The surface this antibody covers on very-short-patch-repair endonuclease is mostly helical. One stretch presents a run of glutamates and arginines followed by neighboring tyrosines, while another adds acidic and hydrophobic side chains.

The target sequence: MRKRMTAGEQKLWSELREFRRYYGIHVRKQAPIGPYVVDFVIHDKGLVVEVDGEHHCLPDQIMSDRRRDEWLAGQGYRVLRLTTGELGESFDGCIEEILKEIGLMK

The starting antibody Fv: VH: QVQLVQSGAEVKKPGASVKVSCKGSGYDFTNNYMHWVRQAPGQRLEWIGEIFPGDSEAKYNQKFKGRVTLTVDISASTAYMELSSLRSEDTAVYYCARWDTERPELGIDIWGQGTLVTVSS VL: DVVMTQSPLSLPVTPGEPASISCRSSQSVLYRFGVIRLNWYLQKPGQSPQLLIYGASNRYSGVPDRFSGSGSGTDFTLKISRVEAEDVGVYYCMQSFGFPFTFGQGTKVEIK

Computed backbone of the complex, before any changes:
């Protein structure tokens, strides 16, 4: 079951959906991987991209994120976490970070 | 060899609809965009829209919003463009054209032979 | 919409002489990593368009080296060093930087 995307996720998706047109990179949104549903995944590059709100700085969330990330790493996925603040302040910087992680940028 | 083969010419009356087909062969139809472009007599080329067959996601030129529908039949490797509420100014040659995601730097690289649609009373 | 403007619109040429076609975009068509989303197409009489130049300056496979493209930002040029009879037709520039994709008016090259 797909969840509604936040405004930050929607803005990011509007850019990521173009990756297949301009880079040949296929991005999936709201993708199930094992017991988890991730915000975005690039299966061919083993990359998960997560958009976190401000409350992800809480200790309980940090611990839960670590367990999830470790499980995903065991499946061959690296996790890039972006905050809604980072997307708001430096959207292009977030896109560049994703491009670096998939080897399209230094 | 990559080939795009379109359906034959159509003559339609104003207010009717037309559905043009485009069969792709020699490439991965599912994972490459299909674009549609038209050319009225003596006019420039005009982009209509695109569809990605793998998820049926389509994007349209706002000029045609509400009158154009792009669809695919993956099992037949065929894309379709349907234009409704036809007017005389819709008389044009309609092309399908491929955008190869394996070589995205090329953009639109291969075109169909074109389909003449004539709208007259 | 990004407006693409070509000049001249009609270009009669004597065989063996050079031809030059200008294309101007209403805004930059430079994409990430220095990728210019500007293509040139030739539509020969009675035929569909065929790709000649991609990324402003790269010849598509099978295109003779008498064709060359140049330019950046908003101003682009297609040159034919020596026009041959088979080069007649209408030349279009196209931007694929932004939606909708848009074409120039076309430049009709013909033998005089």
């Amino acid at each position: 079951m797909r969840k509604r995307m936040t405004a930050g996720e929607q803005k990011l998706w509007s850019e990521l959906r173009e990756f297949r047109r301009y880079y040949g990179i296929h991005v999936r949104k709201q993708a199930p991987i094992g017991p988890y549903v991730v915000d975005f995944v690039i299966h061919d590059k083993g990359l998960v991209v997560e958009v976190d709100g401000e409350h992800h700085c809480l200790p309980d969330q940090i611990m839960s994120d670590r367990r999830r990330d470790e499980w995903l790493a065991g499946q061959g996925y690296r996790v890039l976490r972006l905050t809604t603040g980072e997307l708001g302040e430096s959207f292009d910087g977030c896109i560049e970070e994703i491009l670096k992680e998939i080897g399209l940028m230094k | 060899q990559v080939q795009l083969v379109q359906s034959g010419a159509e003559v339609k009356k104003p207010g009717a609809s037309v559905k043009v087909s485009c069969k792709g062969s020699g490439y991965d139809f599912t994972n490459n965009y299909m674009h549609w472009v038209r050319q009225a007599p003596g006019q420039r080329l005009e982009w209509i829209g695109e569809i990605f067959p793998g998820d049926s996601e389509a994007k349209y030129n706002q000029k045609f919003k509400g009158r154009v529908t792009l669809t695919v039949d993956i099992s037949a490797s065929t894309a379709y463009m349907e234009l409704s509420s036809l007017r005389s100014e819709d008389t044009a040659v309609y092309y399908c054209a491929r955008w190869d995601t394996e070589r995205p730097e090329l953009g639109i690289d291969i075109w169909g032979q074109g389909t003449l649609v004539t709208v007259s009373s | 919409d990004v407006v693409m403007t070509q000049s001249p619109l009609s270009l009669p040429v004597t065989p063996g002489e050079p031809a030059s076609i200008s294309c101007r975009s209403s805004q930059s068509v430079l994409y990430r990593f220095g990728v210019i989303r500007l293509n040139w197409y030739l539509q020969k009489p009675g035929q569909s368009p065929q790709l000649l130049i991609y990324g402003a300056s790269n010849r598509y496979s099978g295109v003779p080296d008498r064709f060359s493209g140049s330019g950046s930002g908003t101003d682009f040029t297609l040159k034919i060093s020596r026009v041959e009879a088979e080069d007649v037709g209408v030349y279009y520039c196209m931007q694929s930087f932004g939606f909708p994709f848009t074409f120039g008016q076309g430049t009709k090259v013909e033998i005089k």

Every structure here is modelled, and every effect on binding is judged by computation rather than measured. Numbering is sequential along each chain. Antibody residues are marked heavy-chain or light-chain, and all others belong to the target. Each candidate is built on and compared with the parent, the best design so far.

Q: What happens on changing light-chain valine 35 to leucine, in CDR-L1?

A: The substitution is predicted to be tolerated, with no real change. Valine has no steady contact with the target, whereas the longer leucine reaches Tyr23. Nearby, light-chain Tyr31 gains a hydrogen bond to Glu15. The added contacts bring no clear advantage, and the parent keeps valine.

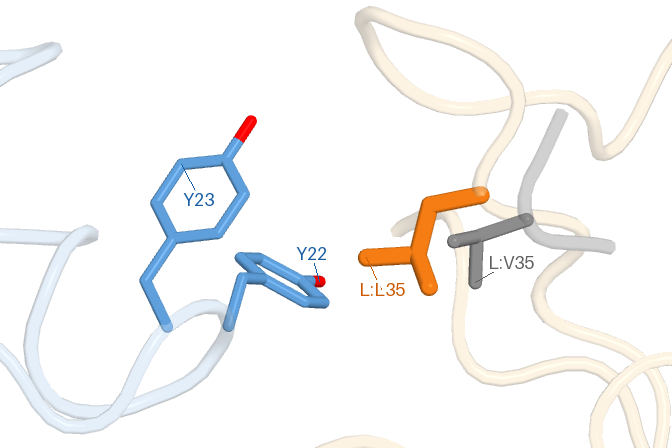
Light-chain valine 35 to leucine beside target Tyr22 and Tyr23, with the old side chain gray, the new one orange and target residues blue. Here and below, any dashes link polar atoms that lie close in one sampled model; only those that persist from model to model count as bonds in the text.

Q: How does light-chain arginine 32 to tyrosine fare in the same loop?

A: Predicted binding stays about level. Arginine forms salt bridges with Glu15 and Asp92 and rests against Ile95. Tyrosine gives up the charge pairing, but it hydrogen-bonds to Asp92 and lies against Glu15, Asp92, Ile95 and Leu99. This looks like an even trade of charge for packing, and the parent stands.

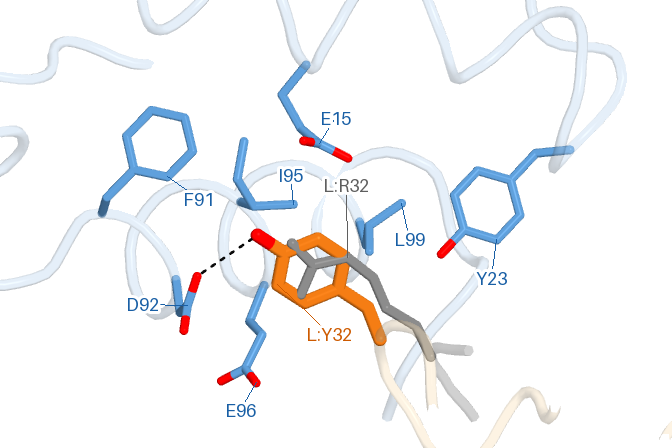
Light-chain arginine 32 to tyrosine, with target residues including Glu15, Asp92, Ile95 and Leu99.

Q: What about light-chain phenylalanine 97 to leucine, in CDR-L3?

A: This is a predicted gain. Phenylalanine only grazes Tyr22, while leucine settles against it. CDR-L1 also engages further: light-chain Tyr31 hydrogen-bonds to Glu15, and light-chain Arg32 adds packing with Glu15 and a backbone hydrogen bond to Tyr23. The smaller side chain may let both loops seat more closely. This candidate becomes the parent.

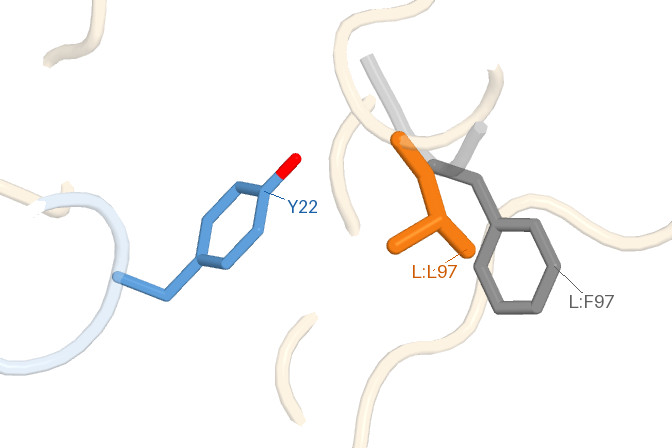
Light-chain phenylalanine 97 to leucine, next to target Tyr22.

Q: What is the effect of heavy-chain glutamate 57 to aspartate, in CDR-H2?

A: It is predicted to be neutral. Aspartate is a carbon shorter but keeps the salt bridges with Arg17 and Arg20, probably because long, flexible arginines can make up the distance. Glutamate stays.

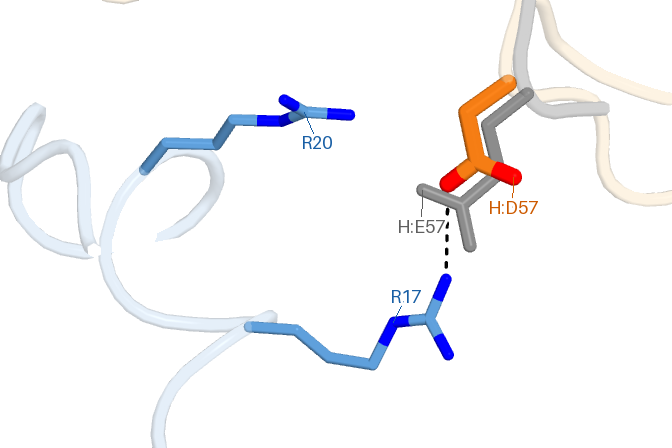
Heavy-chain glutamate 57 to aspartate, with target Arg17 and Arg20.

Q: What comes of pairing heavy-chain phenylalanine 52 to threonine with light-chain serine 96 to phenylalanine?

A: The result is a large predicted loss. In the parent, the CDR-H2 phenylalanine lies against Arg20, and the CDR-L3 serine makes a backbone hydrogen bond to Tyr22. The candidate cannot be placed reliably on the target, so there are no new contacts to explain the result. Removing one ring, crowding in another, or both could be responsible. Neither substitution is kept.

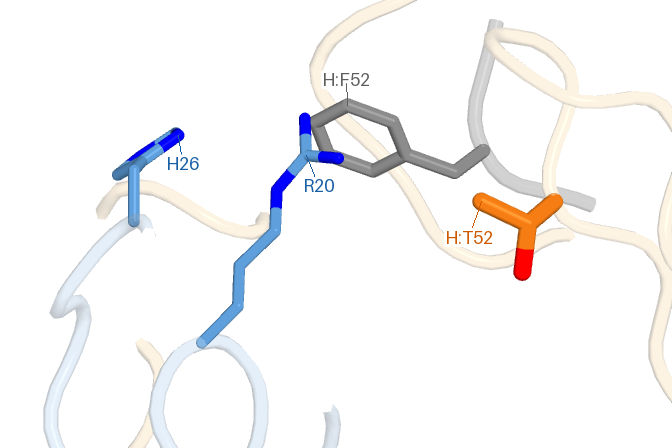
Heavy-chain phenylalanine 52 to threonine, with target Arg20 and His26.

Q: And heavy-chain phenylalanine 52 to valine, on its own?

A: This is predicted to be severely damaging. Valine hardly reaches Arg20, which also loses its hydrogen bond with heavy-chain Tyr33 and its salt bridge with heavy-chain Glu57. Heavy-chain Trp99 comes away from Tyr22 as well. The flat ring seems to hold the arginine where its polar partners can meet it, and the parent retains phenylalanine.

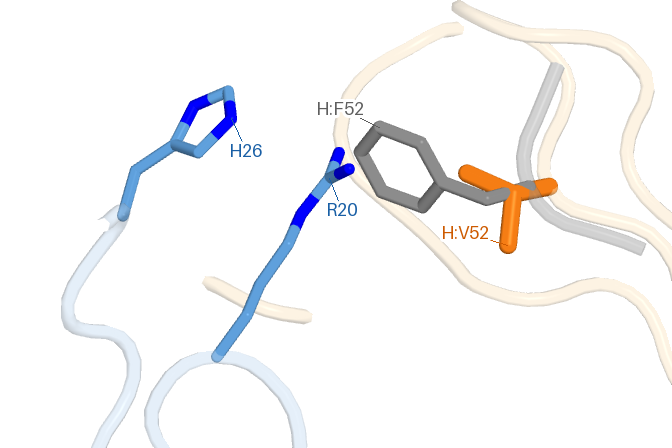
Heavy-chain phenylalanine 52 to valine, with target Arg20 and His26.

Q: How does light-chain arginine 32 to tyrosine do alongside light-chain arginine 37 to glutamine?

A: Together they are predicted to be advantageous. Tyrosine again replaces the salt bridges with broader packing and a hydrogen bond to Asp92. Glutamine, also in CDR-L1, rests on Tyr22 as its predecessor does, and light-chain Tyr31 gains packing against Glu15. The tyrosine alone is neutral in an earlier parent, which suggests a role for glutamine or for the combination, but glutamine is not tested alone. Both carry forward.

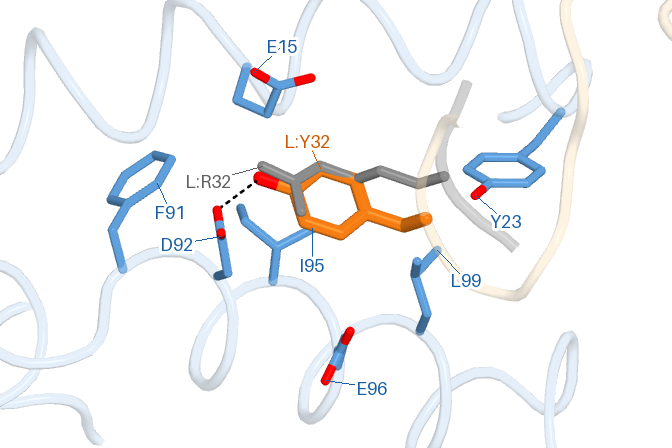
Light-chain arginine 32 to tyrosine, with target residues including Glu15, Tyr23, Asp92 and Ile95.

Q: What follows from heavy-chain glutamate 50 to glutamine plus light-chain phenylalanine 99 to lysine?

A: The pair gives a predicted loss. In the parent, Arg21 forms a salt bridge with the CDR-H2 glutamate and leans on the CDR-L3 phenylalanine. Glutamine makes only faint contact. Lysine pairs with Glu18, which loses its bridge to heavy-chain Lys59, and it also brings positive charge close to Arg21. Either substitution could plausibly leave that arginine less well accommodated, and both are dropped.

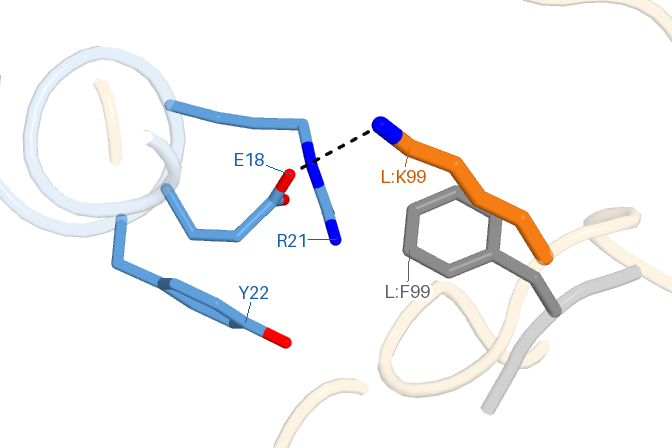
Light-chain phenylalanine 99 to lysine, with target Glu18, Arg21 and Tyr22.

Q: What does light-chain phenylalanine 33 to glycine do in CDR-L1?

A: It yields a predicted gain. The parent's ring touches Glu96, Leu99, Lys100 and Met105, while glycine merely skims the surface. Light-chain Val35 now meets Tyr23, although light-chain Tyr32 loses its packing with Leu99, as does light-chain Leu97 with Tyr22. The contacts do not readily explain the gain; perhaps glycine's flexibility lets the loop relax. Glycine joins the parent.

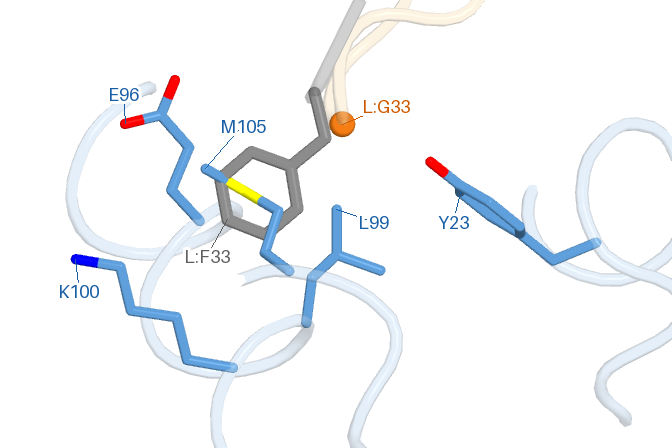
Light-chain phenylalanine 33 to glycine, with target Tyr23, Glu96, Leu99, Lys100 and Met105.

Q: How about heavy-chain tyrosine 33 to aspartate, in CDR-H1?

A: The substitution is predicted to be damaging. Tyrosine hydrogen-bonds to Arg20 and lies against both Arg20 and Arg21. Aspartate offers a salt bridge to Arg20, but the packing disappears and heavy-chain Asp55 loses its own bridge to that residue. Another acid apparently competes for an arginine that is already well supplied. The parent is unchanged.

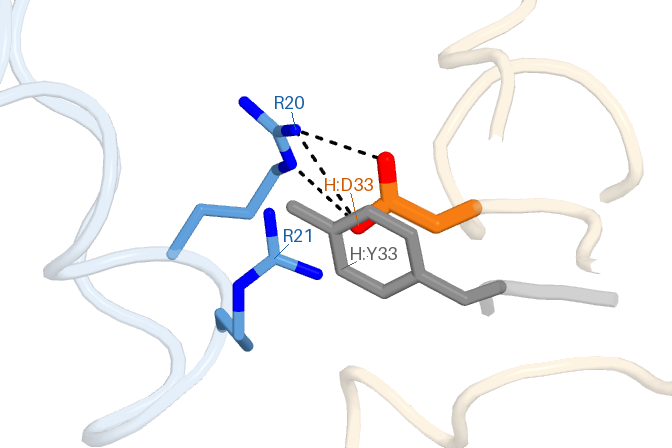
Heavy-chain tyrosine 33 to aspartate, beside target Arg20 and Arg21.

Q: Back in CDR-L1, what happens with light-chain tyrosine 31 to phenylalanine?

A: A predicted loss follows. The ring still sits against Tyr22 and Tyr23, but without the hydroxyl it neither hydrogen-bonds to Glu15 nor packs against it. Light-chain Tyr32 also loses its packing with Glu15, and light-chain Val35 leaves Tyr23. The polar tip appears to help anchor this loop, and tyrosine remains.

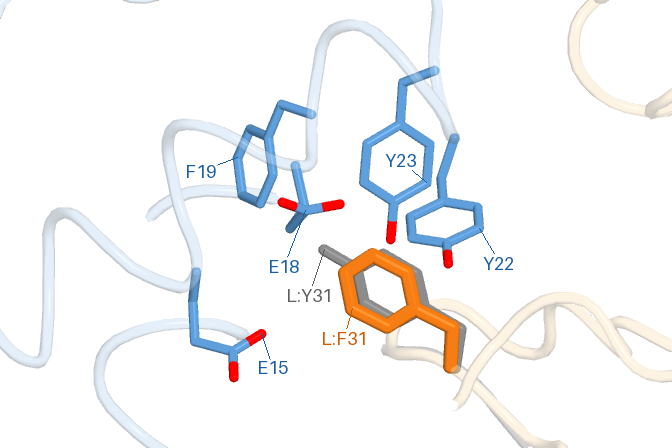
Light-chain tyrosine 31 to phenylalanine, with target residues including Glu15, Tyr22 and Tyr23.

Q: What if heavy-chain tyrosine 33 to threonine is combined with light-chain leucine 97 to proline?

A: The predicted loss is large. Threonine scarcely reaches Arg20, giving up the tyrosine's hydrogen bond and packing. In this parent the leucine makes a backbone hydrogen bond to Tyr22, whereas proline, which restricts backbone shape, only brushes that residue. Both sites lose contact, so the cost cannot be assigned to either alone. The candidate is set aside.

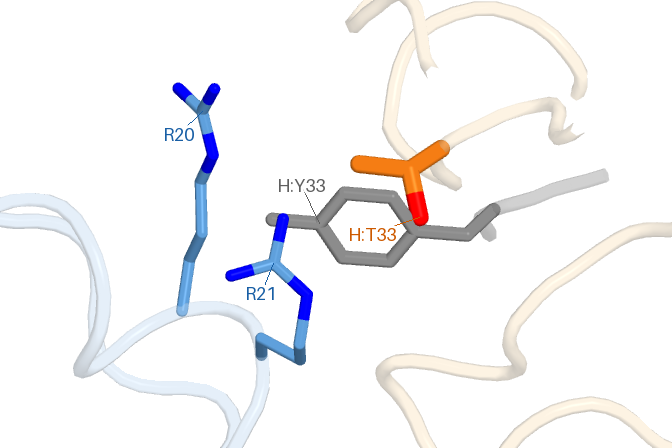
Heavy-chain tyrosine 33 to threonine, beside target Arg20 and Arg21.

Q: How does light-chain tyrosine 31 to asparagine compare with the parent?

A: Asparagine is predicted to be damaging. It keeps contact with Tyr23 but loses Glu15 and Tyr22, and a new backbone hydrogen bond from light-chain Gly33 to Tyr23 does not appear to compensate. Read alongside the phenylalanine result, this suggests that the position needs a ring's reach and a polar tip together. The parent keeps tyrosine.

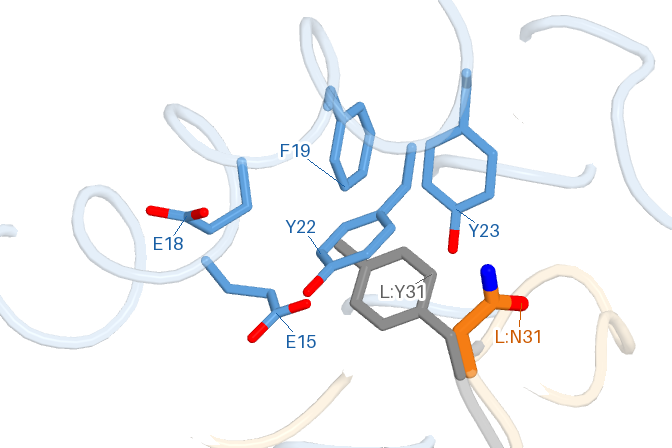
Light-chain tyrosine 31 to asparagine, with target residues including Glu15, Tyr22 and Tyr23.

Q: What is the outcome of heavy-chain aspartate 55 to glutamate with light-chain tyrosine 32 to asparagine?

A: This candidate shows a large predicted loss. Despite its matching charge, the longer CDR-H2 glutamate does not keep the salt bridge to Arg20. The small asparagine gives up tyrosine's packing and its hydrogen bonds with Asp92 and Tyr23. Poor geometry at one site and short reach at the other may both contribute. Neither change carries forward.

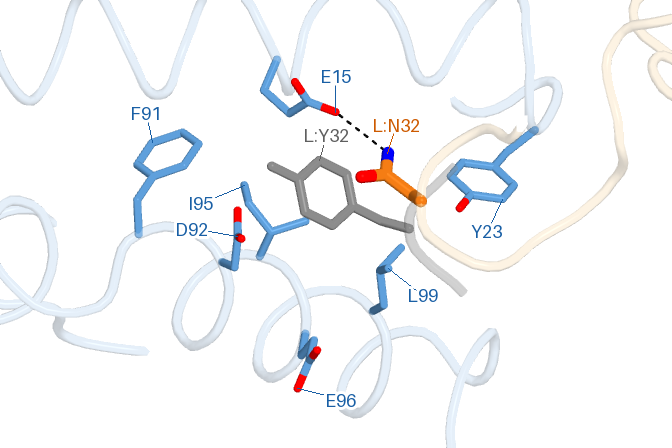
Light-chain tyrosine 32 to asparagine, with target residues including Glu15, Tyr23, Asp92 and Ile95.

Q: What about heavy-chain phenylalanine 52 to tyrosine together with light-chain phenylalanine 99 to leucine?

A: The combination is predicted to be tolerated, about level with the parent. Tyrosine lies against Arg20 just as phenylalanine does, consistent with a need for an aromatic ring there. Leucine largely loses touch with Arg21, at no evident cost to the pair. The parent stays as it is.

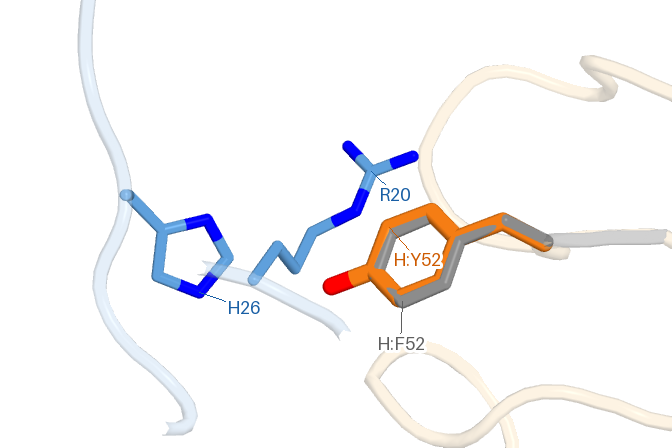
Heavy-chain phenylalanine 52 to tyrosine, with target Arg20 and His26.

Q: How does light-chain phenylalanine 99 to glutamine fare by itself?

A: Predicted binding is essentially unchanged. Glutamine makes only glancing contact with Arg21, so the ring's packing there seems to contribute little. With no advantage to the swap, phenylalanine is retained.

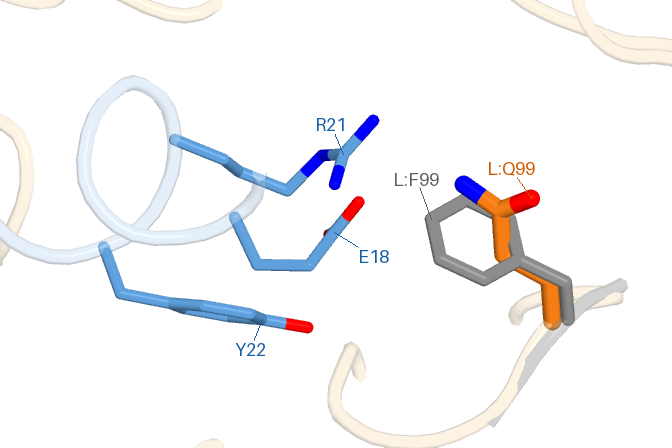
Light-chain phenylalanine 99 to glutamine, with target Glu18, Arg21 and Tyr22.

The best design overall carries four light-chain substitutions: arginine 32 to tyrosine, phenylalanine 33 to glycine, arginine 37 to glutamine and phenylalanine 97 to leucine. It shows a large predicted gain over the start, and its interface is modelled with confidence.

Its sequence: VH: QVQLVQSGAEVKKPGASVKVSCKGSGYDFTNNYMHWVRQAPGQRLEWIGEIFPGDSEAKYNQKFKGRVTLTVDISASTAYMELSSLRSEDTAVYYCARWDTERPELGIDIWGQGTLVTVSS VL: DVVMTQSPLSLPVTPGEPASISCRSSQSVLYYGGVIQLNWYLQKPGQSPQLLIYGASNRYSGVPDRFSGSGSGTDFTLKISRVEAEDVGVYYCMQSLGFPFTFGQGTKVEIK

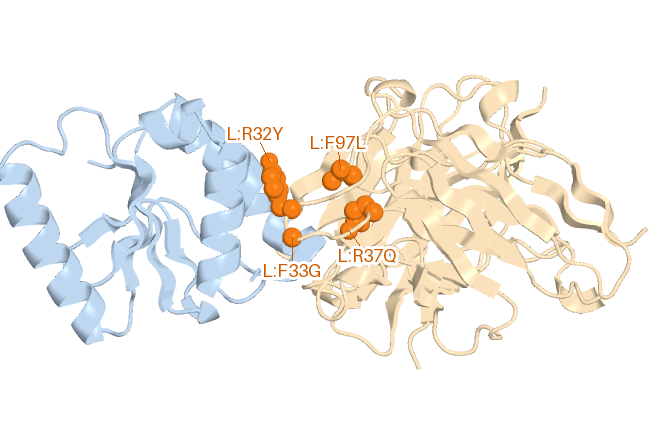
The whole final complex, with the target pale blue, the antibody pale orange and the side chains that differ from the start as orange spheres.

So what does this target want from a binder? Around its arginines, the predictions favor aromatic rings backed by well-placed acids. Heavy-chain Tyr33 and a ring at heavy-chain position 52 lie against Arg20, while heavy-chain Glu50, Asp55 and Glu57 supply the opposite charge for Arg17, Arg20 and Arg21. Either acid serves at heavy-chain position 57.

Target Tyr22 and Tyr23 are covered by heavy-chain Trp99 and Pro104, neither varied here, and by the light-chain loops. On the light chain, the predictions favor tyrosine at 31 to reach Glu15, tyrosine at 32 together with glutamine at 37, and glycine at 33 and leucine at 97 over phenylalanine. Light-chain position 99 is more forgiving.

They disfavor small side chains at heavy-chain positions 33 and 52, and losing either the ring or the hydroxyl of light-chain Tyr31. On the less certain evidence of paired substitutions, they also caution against making the surroundings of Arg21 more positive, lengthening heavy-chain Asp55, shrinking light-chain Tyr32, or putting bulk at light-chain position 96 or proline at light-chain position 97.